Q: The target is a nuclear transport factor 2 family protein from a Gammaproteobacteria bacterium: MSRTSDIAEVRSIIEKYIQGSGTGDAELLRSIFHKDAVMMGAMGDDSMEGTPEPFFKMVDDAPPLLDSGADYLAEIVDIQVFGKAAIATLSEEGFFGMGFVDSFHLLNTDGEWKITSKVFNRD

The starting binder is a nanobody: QVQLQESGGGLVQAGGSLRLSCAASGNISSDDMMGWYRQAPGKEREFVAGISDDRTEYADSVKGRFTISRDNAKNTVYLQMNSLKPEDTAVYYCAALLFTDMYLYWGQGTQVTVSS

A model of the two together, with the target as the first chain:
């Protein structure tokens, strides 16, 4: 598998993250996260520490960002692939009125890329 | 665990103003998001305005007309609505997203009706 092909596959995973967040598709989000994934972040002096499950539930319970009149925008800032491991950076705006920078780690297991961690900071 | 109570809705003429209030009880910090959504008859609930710490965000349809603010001492968020239009007629819901648990809390809603 070439590095160019791996970058395209990782990009596809992050694009599904954007789609899931924007359309409120928690099932799509669950599909791209590893079963043992962690999710942590900072919002001012507060922190979130744990798994992505609370995030999936919130996405499922809330009005979809794109349908709710919010100006949700996301831009993939960087993707780097190191064999079967990868990193990616995403900039988001309009997520419930907030902006975030997200850092992702990904792992390829048996030809399948999954997000193993998300670490974020509120702008 | 967090309870939200809206007030200040009512009937107003086009071009008029209203101020909505949302009092929060429970463990909520200035870093958590508080904001307003609205739902007109037959439409989806849509984002209006949000505040987290000192940062604010507005839907395009209300920019320049609505202002969100917060009084941390009273644990209360406000929506000042100016230059109201009939299109602003909706039930307005206060919302809070607690960062530490990623849970979205809703108020009961307050009706705003703008007559021409």
């Amino acid at each position: 598998m070439s590095r160019t092909s791996d970058i395209a596959e990782v990009r596809s995973i992050i694009e599904k993250y954007i789609q899931g967040s924007g359309t409120g598709d928690a099932e799509l989000l669950r599909s791209i996260f590893h079963k043992d994934a962690v999710m942590m972040g900072a919002m001012g002096d507060d922190s979130m520490e744990g798994t992505p499950e609370p995030f999936f539930k919130m996405v499922d319970d809330a009005p979809p960002l794109l349908d709710s009149g919010a100006d949700y925008l996301a831009e993939i800032v960087d993707i780097q692939v190191f064999g079967k491991a990868a990193i990616a950076t995403l900039s988001e705006e309009g997520f419930f009125g907030m902006g975030f920078v997200d850092s992702f780690h990904l792992l390829n297991t048996d030809g399948e890329w999954k997000i193993t961690s998300k670490v974020f900071n509120r702008d | 665990q967090v309870q939200l109570q809206e007030s200040g809705g009512g009937l107003v003429q086009a071009g008029g103003s209203l101020r909505l209030s949302c009092a929060a009880s429970g463990n909520i910090s200035s870093d958590d998001m508080m904001g307003w959504y609205r739902q007109a008859p037959g439409k989806e609930r849509e984002f209006v305005a949000g505040i987290s710490d000192d940062r604010t965000e507005y839907a395009d349809s209300v920019k320049g007309r609505f202002t969100i603010s917060r009084d941390n001492a009273k644990n209360t968020v406000y929506l000042q609505m100016n230059s109201l239009k009939p299109e602003d007629t909706a039930v307005y819901y206060c919302a809070a997203l607690l960062f530490t648990d990623m849970y979205l809390y809703w108020g009961q809603g307050t009706q705003v009706t703008v007559s021409s």

Numbering each chain sequentially, how does it sit?

A: All structures and binding changes here are computed, not measured, and reflect how a model rates each interface. In CDR3, binder F99 lies against target M43, M48, F120 and their neighbours, and binder M102 against target M48, P54, F55 and M58. CDR1 meets the target's acidic D45–D46 loop, CDR2 reaches target M98 and R122, and the framework touches target P63 and S68.

Q: Binder S29 hydrogen-bonds to target D46, and binder S52 to target R122. Does S29→F + S52→R reduce predicted affinity?

A: Yes, it does. The mutant has no reliable placement, so the cause is unclear, though arginine beside target R122 may be repelled.

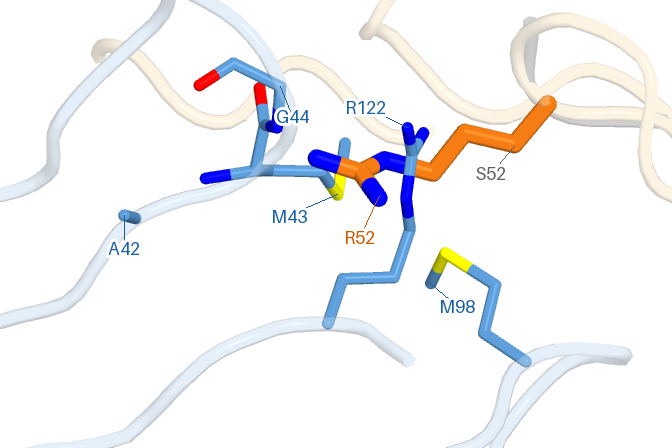
S52→R overlaid on the earlier pose near target M98 and R122, with the old side chain gray, the new orange and target residues blue. Throughout, dashed lines are the polar contacts of just the one model drawn; a bond that most other predictions lack is treated as absent in the text.

Q: Binder D32 sits near target D46, binder L97 rests on target F96, and binder D101 grazes target P54. How does D32→E + L97→P + D101→N compare with the baseline?

A: It is predicted to fall short, with no dependable pose. Proline might distort CDR3.

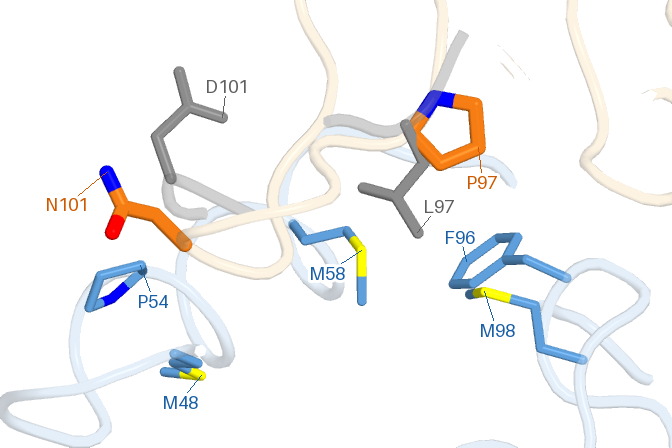
L97→P + D101→N near target P54, M58 and F96.

Q: Would S29→H + S52→Y + M102→W, replacing both hydrogen-bonding serines and the methionine against target F55, compromise the hold?

A: Unlikely; the predicted hold is about the same, and the baseline stays. Histidine keeps the bond to target D46, tyrosine lies against target M98 and R122, and tryptophan additionally reaches target M39, F95, F100 and F120. Binder D31 loses some packing, so gains and losses may cancel.

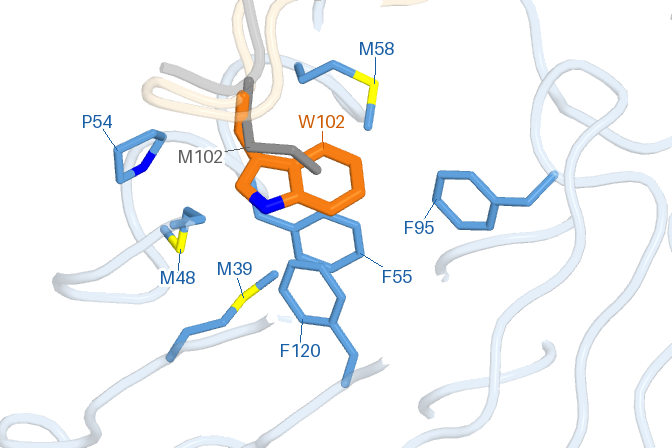
M102→W among target M39, M48, F55, F95 and F120.

Q: Binder M33 rests on target M98, while binder T100 and Y103 only skim the target, around D46–M48 and K57/D61 respectively. Would M33→I + T100→R + Y103→E help or hurt?

A: Help, by prediction, and this becomes the baseline. Isoleucine touches target F96 as well as M98, arginine brushes target S47–E49, and glutamate finds no lasting partner. Added hydrophobic packing or positive charge near an acidic surface may outweigh binder D53's lost salt bridge to target R122.

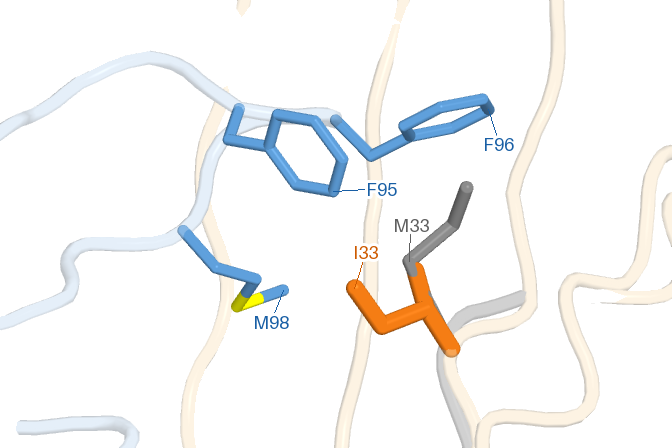
M33→I beside target F95, F96 and M98.

Q: Binder G50 grazes target M98, binder F99 now rests only on target M43, and binder M102 keeps its contacts. How would binding shift with G50→I + F99→V + M102→V?

A: It is expected to weaken. Binder I50 meets target M98 and binder V99 adds target D46, but binder V102 loses target F55. Valine may be too short for that hydrophobic patch.

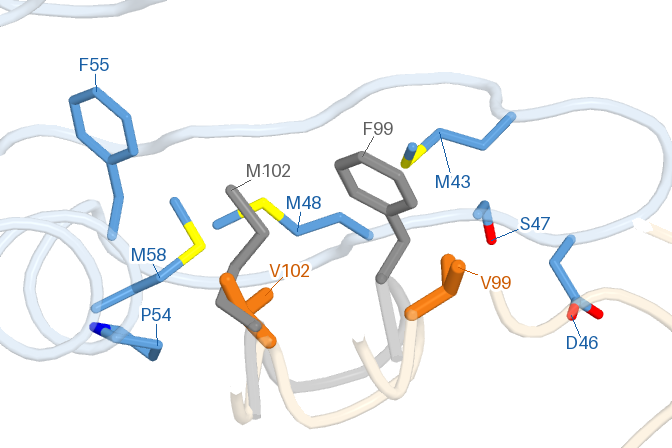
F99→V + M102→V near target M43, D46, M48 and F55.

Q: Binder S52 contacts target M98 and R122, and binder D53 just brushes the latter. Does S52→G + D53→P improve, impair or maintain binding?

A: It impairs modelled binding. The nanobody sits differently, with glycine grazing target L66 and proline grazing target F96. Both swaps alter backbone flexibility, which could reshape CDR2.

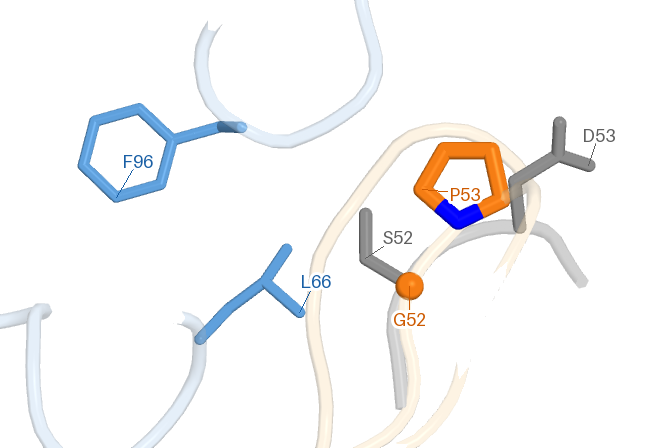
S52→G + D53→P near target L66 and F96, with the old binder overlaid on the new pose.

Q: Binder I33 covers target F96 and M98, binder R55 bonds to target D123's backbone, and binder R100 skims target S47–E49. Does I33→S + R55→G + R100→K reduce affinity?

A: Yes, predicted affinity drops sharply. No trustworthy pose emerges, but stripping away hydrophobic packing and a hydrogen bond together is a plausible cause.

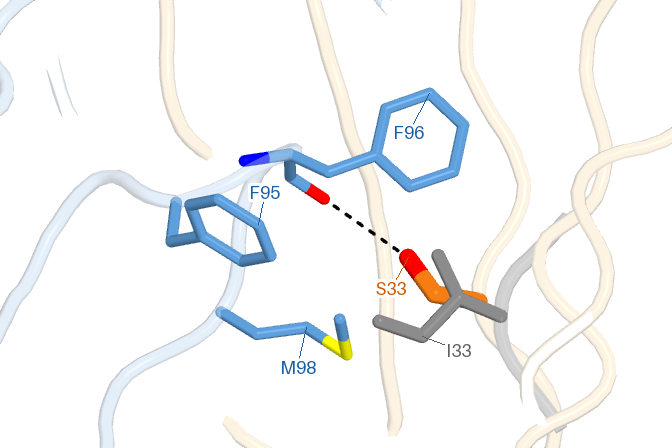
I33→S beside target F95, F96 and M98.

Q: How does S29→V + I33→L + M102→L compare, given that the old residues touch target D46, F96/M98 and the F55 patch respectively?

A: It is predicted to trail the baseline, and its placement is uncertain. Valine cannot make serine's side-chain hydrogen bond, though any of the swaps could be responsible.

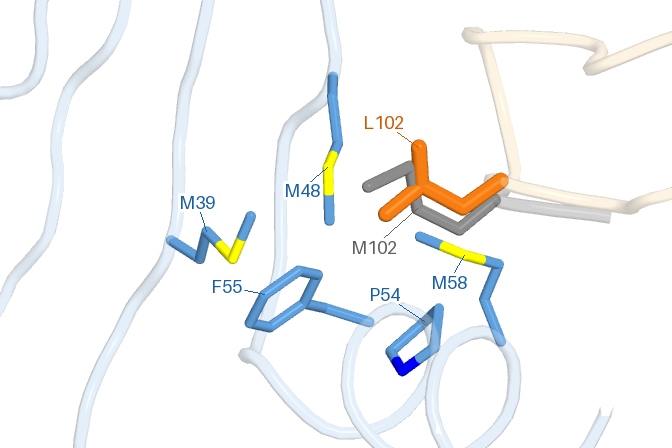
M102→L among target M39, M48, P54, F55 and M58.

Q: Would S29→T + S52→P, at the serines bonded to target D46 and R122, compromise the hold?

A: Yes, the modelled hold loosens. Threonine hardly reaches target D46, proline lies on target F96 and G97, and binder F47 loses its backbone bond to target S68. The missing hydrogen bonds probably contribute.

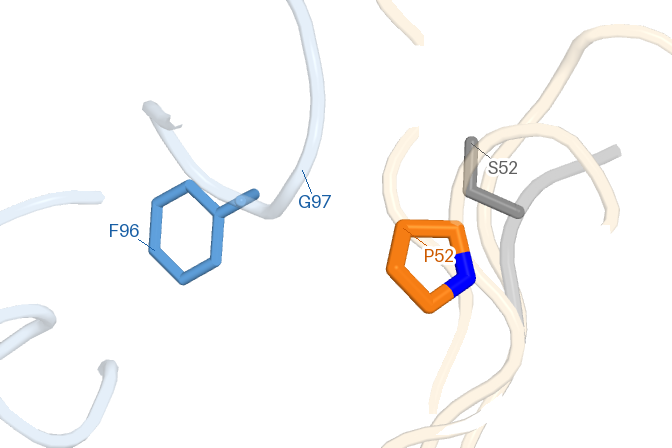
S52→P near target F96 and G97, with the old binder overlaid on the new pose.

Q: Binder F99 touches target M43, and binder M102 touches target M48, P54, F55 and M58. Would F99→V + M102→L help or hurt?

A: It is predicted to help, and becomes the baseline. Valine contacts target M43, D46 and S47, leucine keeps target M48, P54 and F55, and binder L97 gains target F95. Each swap also appears in a losing mutant, so the accompanying changes seem to matter.

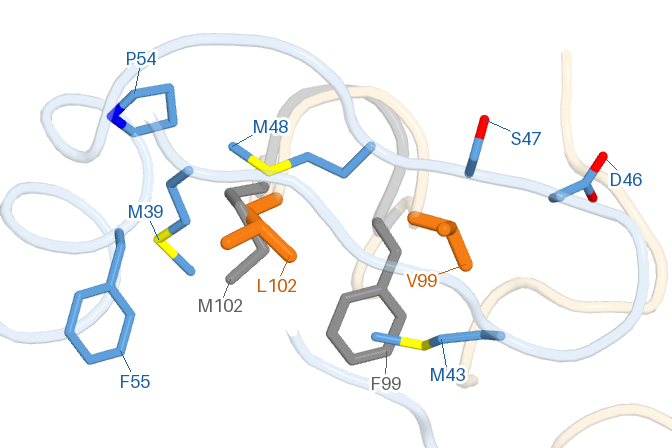
F99→V + M102→L near target M43, D46, S47 and F55.

Q: Binder I51 grazes target M98, binder S52 bonds to target R122, and binder L97 lies on target F95 and F96. How would binding shift with I51→P + S52→L + L97→I?

A: It is expected to weaken greatly. There is no credible pose to explain why, though proline may disrupt the strand leading into CDR2.

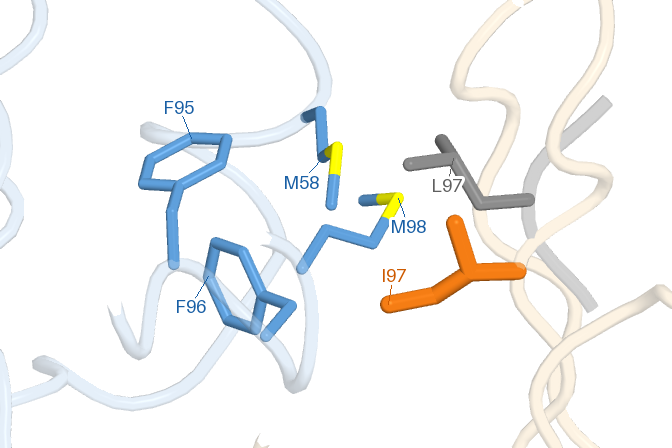
L97→I among target M58, F95, F96 and M98.

Q: What is the estimate for S52→L + A59→P, replacing that same serine and an alanine that skims target G69?

A: It severely impairs predicted binding, leaving the pose unresolved. Both mutants with binder L52 fare badly, but each also introduces a proline, so leucine cannot be singled out.

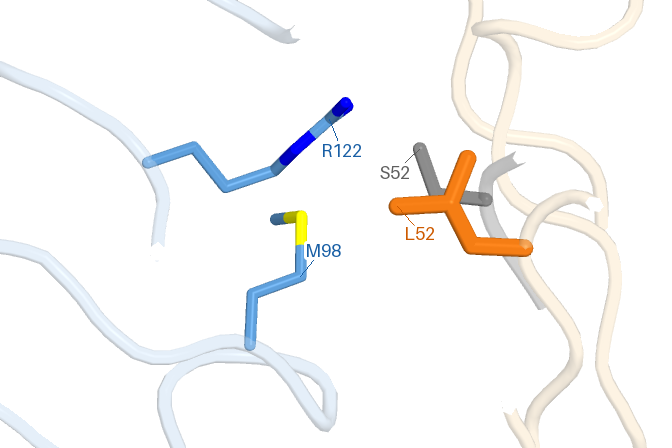
S52→L beside target M98 and R122.

Q: Binder D31 bonds to the backbone of target D45 and D46, binder D101 grazes target M48 and P54, and binder L104 contacts target M58, D61, A62 and F96. Does D31→K + D101→L + L104→M reduce affinity?

A: Yes, computed affinity falls. Lysine and leucine make only glancing contact, and methionine keeps just target A62 and F96. Lysine looks suited to an acidic loop, but aspartate's backbone bonds may matter more than charge.

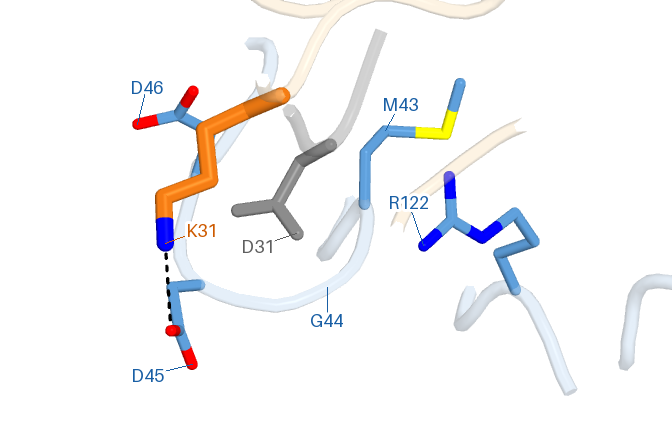
D31→K near target D45, D46 and R122.

Q: Binder A95, like L104, touches target F96. How does A95→I + L104→E compare with the baseline?

A: It falls short in the prediction. Isoleucine keeps target F96, while glutamate bonds to target A62's backbone but loses target M58 and F96 and sits by the like-charged D61. Repulsion and lost packing probably outweigh the new bond.

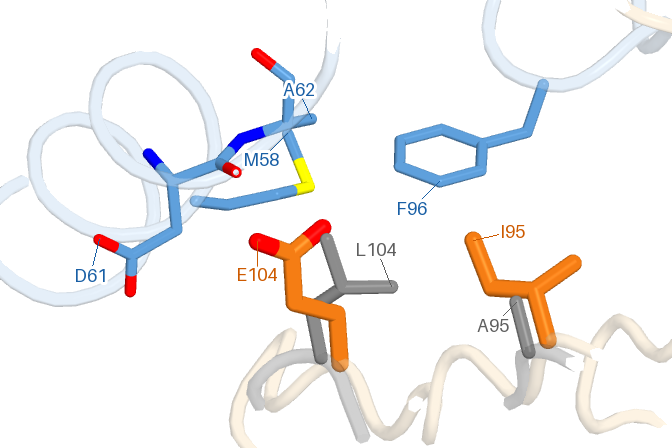
A95→I + L104→E near target M58, D61, A62 and F96.

Q: Binder I33 now contacts target M43, F96 and M98, and binder G50 skims the latter two. Would I33→V + G50→E + L104→M, which also replaces the leucine against target M58, compromise the hold?

A: Yes, the predicted hold is far weaker, with no reliable placement. Glutamate may be forcing a charge into a tight, hydrophobic space.

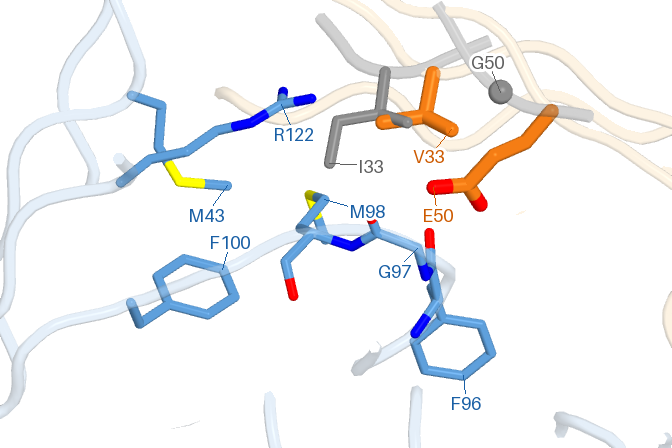
I33→V + G50→E near target M43, F96 and M98.

Q: Binder S52 bonds to target R122, binder D101 brushes target M48 and P54, and binder L102 rests on those two and target F55. Would S52→A + D101→S + L102→F help or hurt?

A: Help, according to the model, so it is carried forward. Phenylalanine adds target M39, M43, M58, F95 and F120. Alanine touches target R122 without the hydrogen bond, serine grazes target P54, and binder R100 gains a salt bridge to target D46. Fuller hydrophobic packing is a likely contributor, though no swap is tested alone.

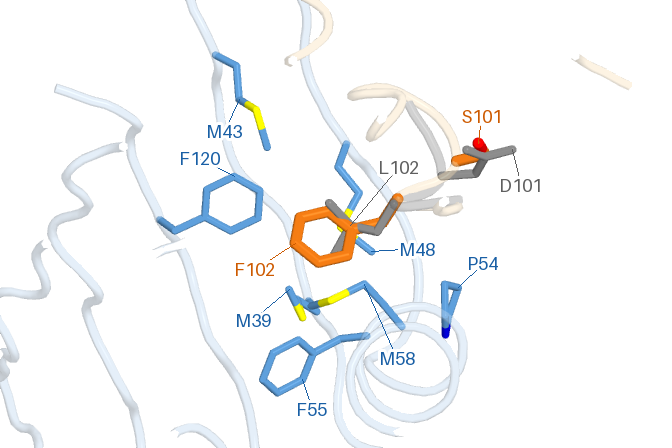
D101→S + L102→F among target M39, M43, M48, F55 and F120.

Q: Which design is best overall?

A: That mutant, predicted to bind far better than the start, although confidence in its interface is only moderate. It carries M33→I + S52→A + F99→V + T100→R + D101→S + M102→F + Y103→E.

Its sequence is: QVQLQESGGGLVQAGGSLRLSCAASGNISSDDIMGWYRQAPGKEREFVAGIADDRTEYADSVKGRFTISRDNAKNTVYLQMNSLKPEDTAVYYCAALLVRSFELYWGQGTQVTVSS

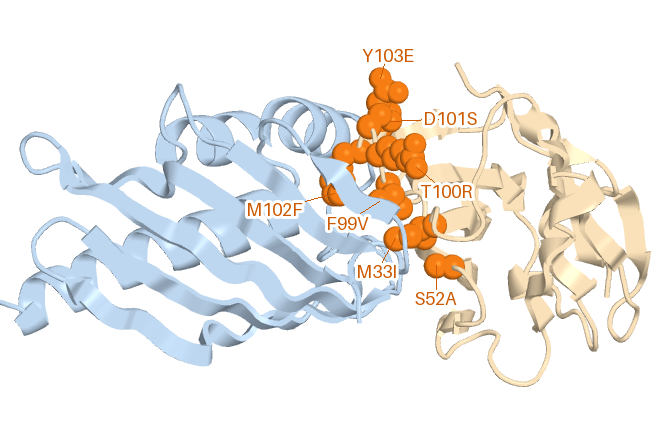
The final complex, with the target pale blue, the binder pale orange and side chains that differ from the start as orange spheres.

Q: So what does this target want from a binder?

A: The predictions favor a hydrophobic centre with polar edges. On the binder, that means phenylalanine at 102 for the target's methionine- and phenylalanine-rich patch, with compact valine at 99. Binder I33, L97 and L104 cover the surface around target F96 and M98. At the edges, binder D31 and R55 bond to the target's backbone, and binder R100 pairs with target D46. Serine or alanine suits binder position 52, though tyrosine appears tolerated.

The predictions disfavor prolines in CDR2 or at binder 97, glutamate at binder 50 or 104, lysine at 31 and serine at 33. Because the swaps always come in groups, each of these preferences is an inference.